# Editing a minibinder against a Streptomyces anti-sigma factor antagonist

The target is an anti-sigma factor antagonist from Streptomyces, possibly a single domain of the full protein.

Target sequence: MGTHHVTFGLRHRTMGDTLLLLPRGELDAWADQELFPRIADLLDRPGDPALSGVVVDLGAVTFLDAGGLRLLVRLRNRTCLSGTELRLARTPAKVRRVLRLSRLERTFTFLDEPRSPCDKASGRGVPA

Its site is a mostly helical surface where aliphatic side chains lie among arginines, mainly in the stretches D65 to N77 and R97 to L104. The binder, a 64-residue miniprotein, meets it with β-strands and a helix.

Starting binder: MKIIEIEKDDEIFYFFKSGGKFILKIFDKKEKDYLALVFDKEDLKLYVELAFKEYYDEVIKLFQ

Here is the predicted structure of the unmutated complex.
């Protein structure tokens, strides 16, 4: 793929006080540039009820590099500043590996991972 | 070329500047392959604060 504009998209819906984000395709620098402003607008709508949570469903994501990491980190920082809880759902194994190797796995909360009763303090991406 | 090498757990991390961008190459000792991440200055600073907090002062020397 020499000169490929990678295909990506974003669907979203609000369920109660939780914003569900469903990115798809290849999350790279182009996706970060295009999608983050749209997500920021969803988080900052004047007059809307305050969100308590954001869930990012990564199940349709096929690729993630530094640009995709930037998107997730910027989202984490934005939600942290607003007191909104961020969770990642349906993270593909290859995306999870990028997060692990880049030492970011523990900075995110993963919604679709079962928690062991004895693992609360030692969890991957939840407790430290 | 200035390269900052950090070995942690089963990975070796190489930070360096190339072509006006900042590169992190990660060697996975178990899989014996690399992952490469490219950052601009602002993104590297943010990333290092999150993932390499204890090496922040060392890695930001690449900005010089």
């Amino acid at each position: 793929m020499g000169t490929h504009h990678v295909t990506f998209g974003l669907r979203h819906r609000t369920m109660g006080d939780t914003l569900l984000l469903l990115p798809r395709g290849e999350l790279d620098a182009w996706a970060d540039q295009e999608l983050f402003p749209r997500i920021a607008d969803l988080l900052d709508r004047p007059g809307d009820p305050a969100l308590s949570g954001v869930v990012v469903d990564l199940g349709a994501v096929t690729f993630l590099d530094a640009g995709g990491l930037r998107l997730l980190v910027r989202l984490r920082n934005r939600t942290c500043l607003s007191g909104t809880e961020l969770r990642l759902a349906r993270t593909p194994a290859k995306v999870r590996r990028v997060l692990r190797l880049s030492r970011l796995e523990r900075t995110f909360t993963f919604l679709d991972e079962p928690r062991s009763p004895c693992d609360k303090a030692s969890g991957r991406g939840v407790p430290a | 070329m200035k390269i900052i090498e950090i070995e942690k757990d089963d990975e070796i991390f190489y930070f360096f500047k190339s072509g006006g961008k900042f590169i992190l190459k990660i060697f996975d000792k178990k899989e014996k392959d690399y992952l490469a991440l490219v950052f601009d200055k602002e993104d590297l600073k943010l990333y290092v604060e999150l993932a390499f907090k204890e090496y922040y002062d060392e890695v930001i020397k690449l900005f010089q």

All structures and effects on binding described here come from computation, not experiment. Each mutant is made from the running best, initially the starting binder, and compared with it.

## 1. L50Q

Q: L50, in the binder's helix, rests against target V73 and L104. What does L50Q do?

A: The modelled interface improves, and the edit is carried forward. Q50 keeps V73 but leaves L104. With target R76 and N77 nearby, a polar tip may suit this spot better than leucine.

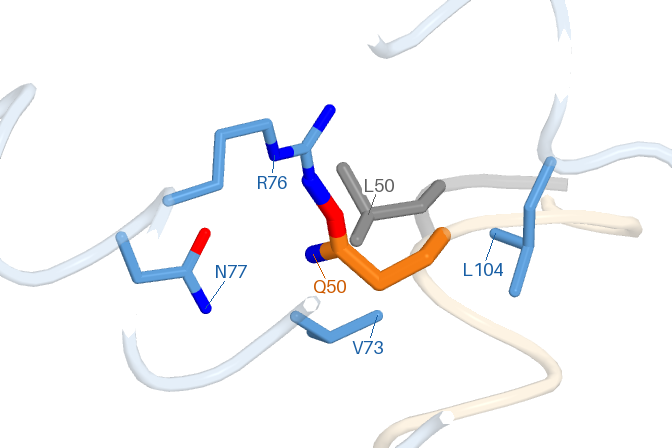
L50Q near target V73, R76, N77 and L104, with the old side chain gray, the new one orange and target residues blue. These views use one predicted model apiece and draw its polar contacts as dashes; the text counts only contacts that most of the models share.

## 2. E31T+D43I+A51V

Q: Binder loop residue E31 grazes target R97. In the binder's helix, D43 forms a salt bridge with R70, while A51 touches R103 and L104 and makes a backbone hydrogen bond to R103. How does E31T+D43I+A51V fare?

A: The predicted effect is positive, and all three edits stay. T31 has no lasting target contact, I43 lies against A66 and R70, and V51 keeps its neighbors without the hydrogen bond. Target R103 trades binder F52 and E54 for contact with K8 and salt bridges to D9 and E11, while binder D28 loses its bridge to R97. Added nonpolar packing may help, but no single edit can be credited.

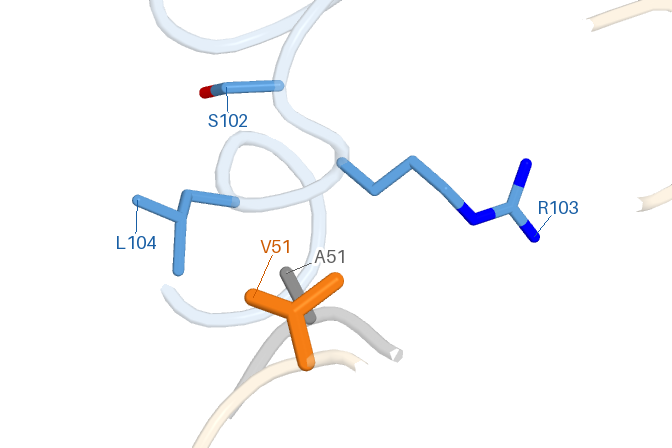
A51V beside target S102, R103 and L104.

## 3. E11P

Q: E11, on the binder's second strand, now pairs with target R103. What follows from E11P?

A: The edit is computed to be unfavorable and is dropped. P11 only brushes L101 and R103, and binder K8 loses R103. Proline lacks a backbone NH and may distort the strand, which could matter more than the missing charge.

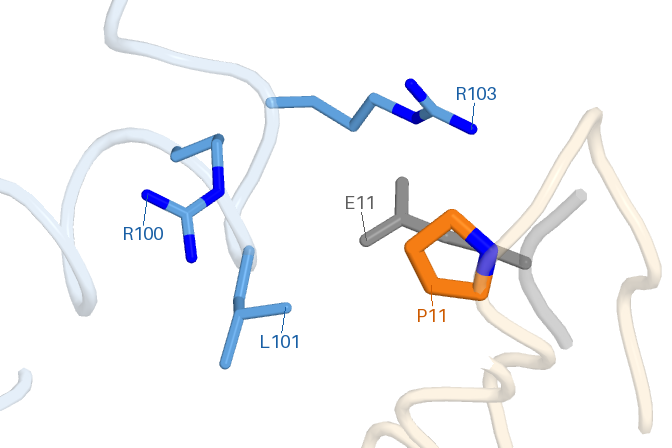
E11P with target R100, L101 and R103.

## 4. E11W+F13Y+D28W

Q: Binder E11 bridges to target R103, its strand neighbor F13 leans on that arginine, and D28 on the third strand skims L101. What is expected of E11W+F13Y+D28W?

A: The modelled interface deteriorates sharply, and the mutant is discarded. It cannot be placed reliably on the target, so its contacts are unknown. The larger rings may crowd L101 and R103, though the edits cannot be separated.

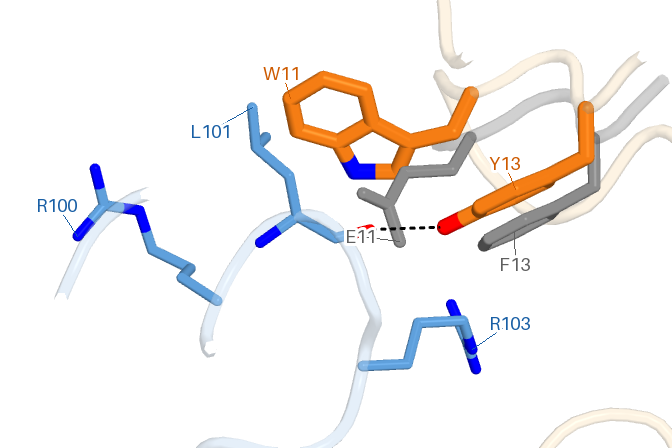
E11W and F13Y near target R100, L101 and R103.

## 5. K8F+L37F+F52P

Q: K8 on the binder's first strand touches target R103, L37 on the fourth meets D65 and A66, and loop residue F52 grazes R103. How does K8F+L37F+F52P compare?

A: The predicted effect is strongly negative, and none of the edits is kept. No dependable binding arrangement emerges. Crowding at 37 or a constrained loop at 52 is plausible, but neither is isolated.

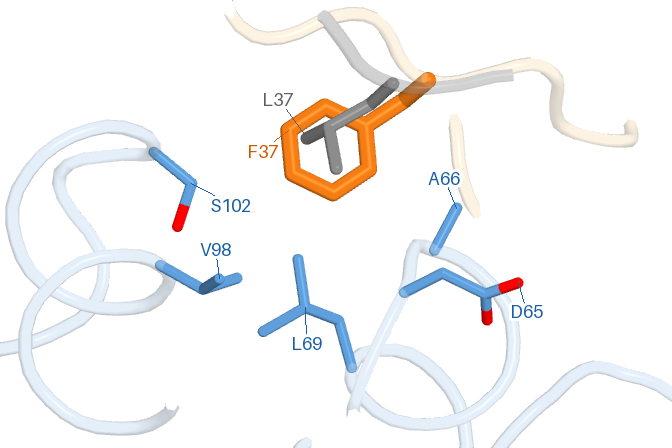
L37F among target D65, A66, L69, V98 and S102.

## 6. E11D

Q: E11D shortens the binder's strand glutamate that pairs with target R103, while keeping its charge. What happens?

A: It is expected to reduce affinity greatly, so E11 stays. D11 still forms the salt bridge, and the contacts do not explain the loss. Aspartate's shorter reach or poorer fit to β-strands might contribute.

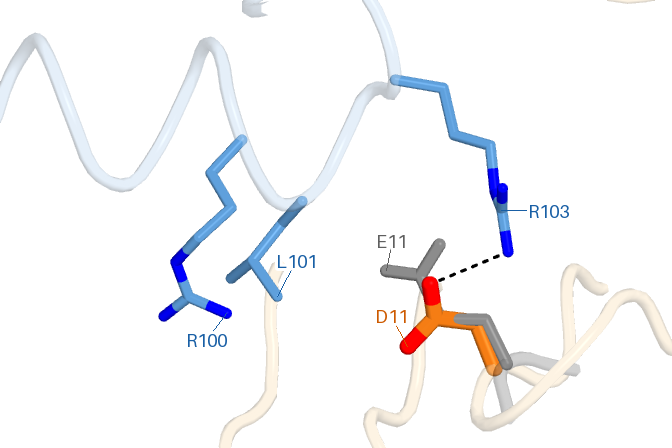
E11D beside target R100, L101 and R103.

## 7. F13V

Q: The ring of binder F13, on the second strand, lies against target R103. What is the effect of F13V?

A: The edit is computed to be highly unfavorable and is set aside. V13 makes no consistent target contact. Binder L35 gains S102, but the D9–R103 bridge, I26–S102 and Q50–V73 are lost. Valine is probably too small to support the arginine as a flat ring does.

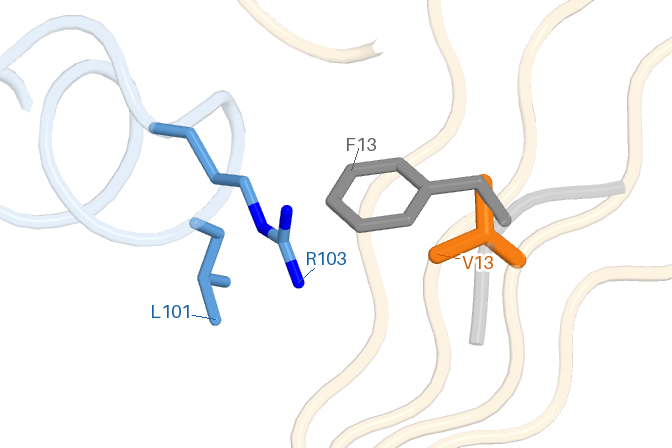
F13V near target L101 and R103.

## 8. E11Y+F39L+L46W

Q: Binder E11 pairs with target R103, F39 on the fourth strand touches A66, and helical L46 meets R70 and V73. What does E11Y+F39L+L46W do?

A: The modelled interface deteriorates markedly, leaving the running best unchanged. Y11 contacts L101 without a salt bridge, L39 keeps A66, and W46 adds L69. Binder Q50 loses V73, and K8 brings its positive charge close to R103. Repulsion or tryptophan's bulk could be responsible, but the cause is unresolved.

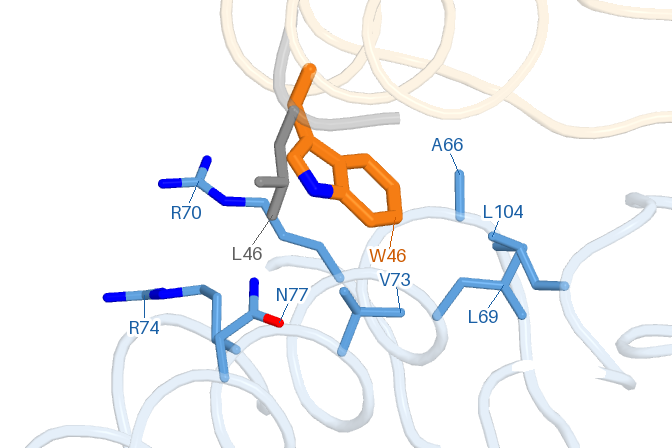
L46W among target A66, L69, R70, V73, R74, N77 and L104.

## 9. F52R

Q: Binder loop residue F52 makes only glancing contact with target R103. How does F52R fare?

A: A large reduction in affinity is expected, and the edit is dropped. The mutant has no trustworthy modelled position on the target. Arginine might repel R103, or the loop may need the phenyl ring for its own structure.

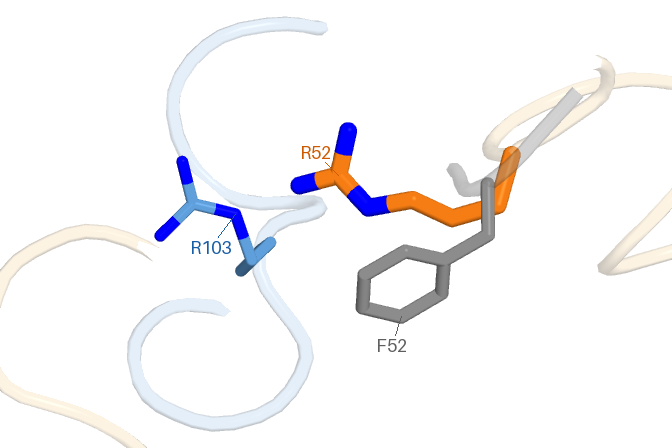
F52R near target R103, with the mutant laid onto the earlier design's pose.

## 10. F52L

Q: F52L puts a smaller nonpolar side chain at the same binder position, where the ring grazes target R103. What results?

A: The predicted effect is strongly negative, so F52 remains. L52 holds no stable target contact, and binder I26 loses L101. Since an uncharged replacement also suffers, repulsion cannot explain both mutants. The ring may instead brace the binder's own fold.

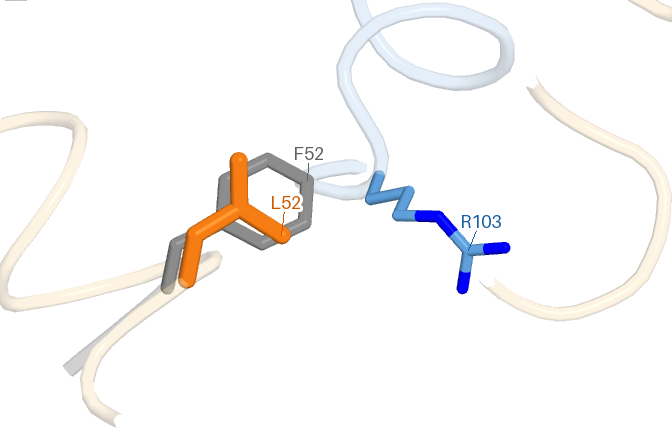
F52L beside target R103.

## 11. F13L

Q: Binder F13 rests on target R103 from the second strand. What does F13L, with a larger replacement than valine, bring?

A: The modelled interface deteriorates substantially, and F13 is retained. L13 scarcely reaches R103. Binder F52 gains contact with that arginine, but I26 loses L101 and S102. Together with F13V, this suggests that aliphatic side chains cannot stand in for the ring.

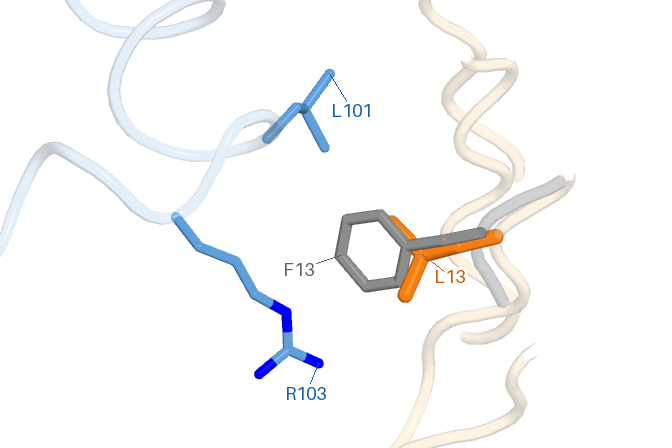
F13L with target L101 and R103.

## 12. I43M

Q: I43, in the binder's helix, touches target A66 and R70. What is predicted for I43M?

A: The edit is expected to enhance affinity and joins the running best. M43 keeps both neighbors and also reaches A29. Its longer, flexible chain probably covers this nonpolar patch more fully.

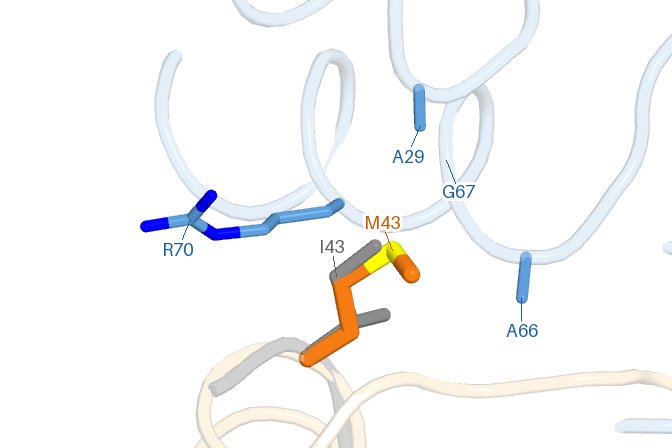
I43M among target A29, A66, G67 and R70.

## 13. I26T

Q: I26, on the binder's third strand, sits against target L101 and S102. How does I26T compare?

A: It is computed to be very unfavorable and is not kept. T26 only skims L101, and binder E11 loses the contact it has with L101 in the running best. A smaller, polar side chain likely leaves that leucine poorly covered.

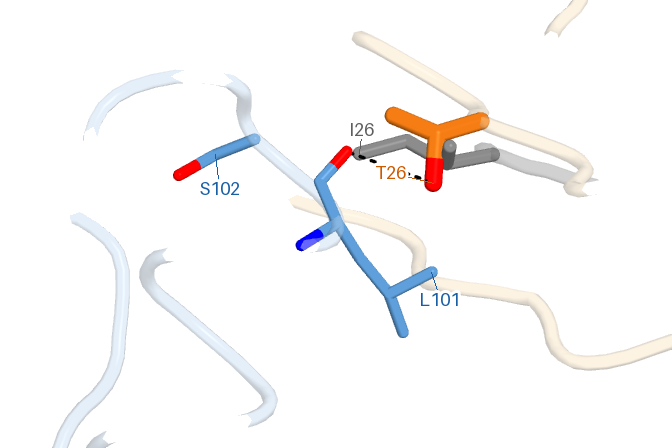
I26T beside target L101 and S102.

## 14. Y34Q

Q: Y34, on the binder's fourth strand, forms a backbone hydrogen bond with target R97. What comes of Y34Q?

A: The predicted effect is neutral, and Y34 stays. Q34 makes the same bond, presumably because a main-chain interaction depends little on the side chain.

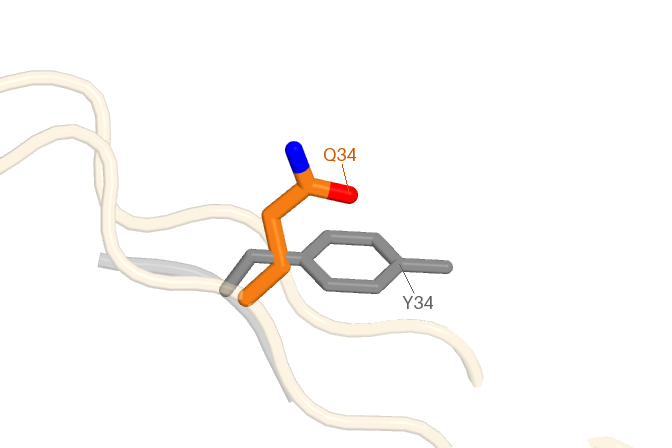
Y34Q, with no target residue close enough to be drawn.

## 15. E11L

Q: In the running best, binder strand residue E11 touches target L101 and bridges to R103. What does E11L do?

A: The modelled interface is about as good as before, and E11 is kept. L11 retains L101, but the bridges from positions 9 and 11 to R103 disappear. That arginine gains contact with binder F52 and a backbone hydrogen bond with V51, which may compensate. Charge at 11 thus appears dispensable here, and length and strand compatibility may better account for E11P and E11D.

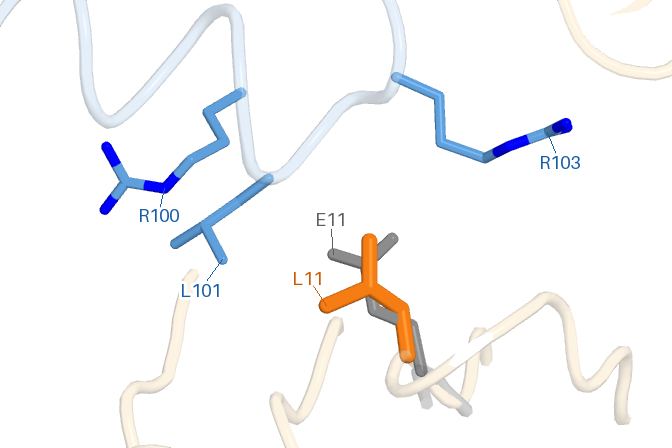
E11L near target R100, L101 and R103.

## 16. K17R

Q: K17, on the binder's second strand, has no persistent contact with the target. What is the effect of K17R?

A: Expected affinity is essentially unchanged, and the edit is not adopted. R17 also stays clear of the target, so this swap of like charges probably has little to influence.

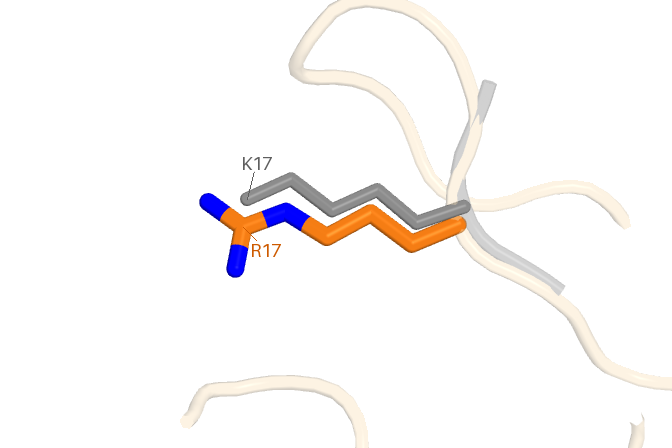
K17R, with no target residue near enough to be shown.

## The overall best

The best design is mutant 12, which differs from the start by E31T+D43M+L50Q+A51V. Its computed interface is far better than the starting one and is modelled with confidence.

Final binder: MKIIEIEKDDEIFYFFKSGGKFILKIFDKKTKDYLALVFDKEMLKLYVEQVFKEYYDEVIKLFQ

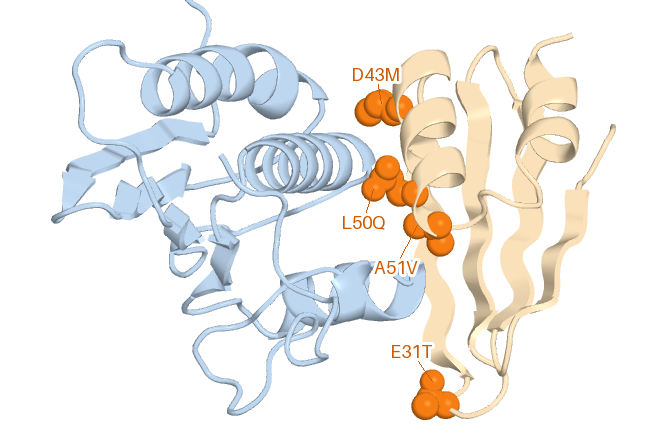
The whole final complex, with the target pale blue, the binder pale orange and side chains that differ from the start as orange spheres.

## What this target wants

Around target R103, the predictions favor phenylalanine at binder position 13, flanked by K8, D9 and E11, with V51 against R103 and L104. Position 11 accepts glutamate or leucine. They also favor F52, despite its minimal target contact.

Target V98, L101 and S102 are covered by binder I26 and L35, and a sizeable nonpolar side chain is preferred at 26. Binder Y47 hydrogen-bonds to the backbone of S102, while D33 and the backbone of position 34 engage R97, though Y47, D33 and L35 are never varied.

Across the rest of the site, binder L37 and F39 meet A66, and L46 meets V73 and R74. The predictions favor methionine at 43, reaching A29, A66 and R70, and glutamine at 50, which touches V73 and hydrogen-bonds to R76 in the final model.

They disfavor proline or aspartate at 11, valine or leucine at 13, threonine at 26, and arginine or leucine at 52. Every combination that introduces new aromatic bulk also fares much worse in the models, although no single edit in those mutants can be blamed.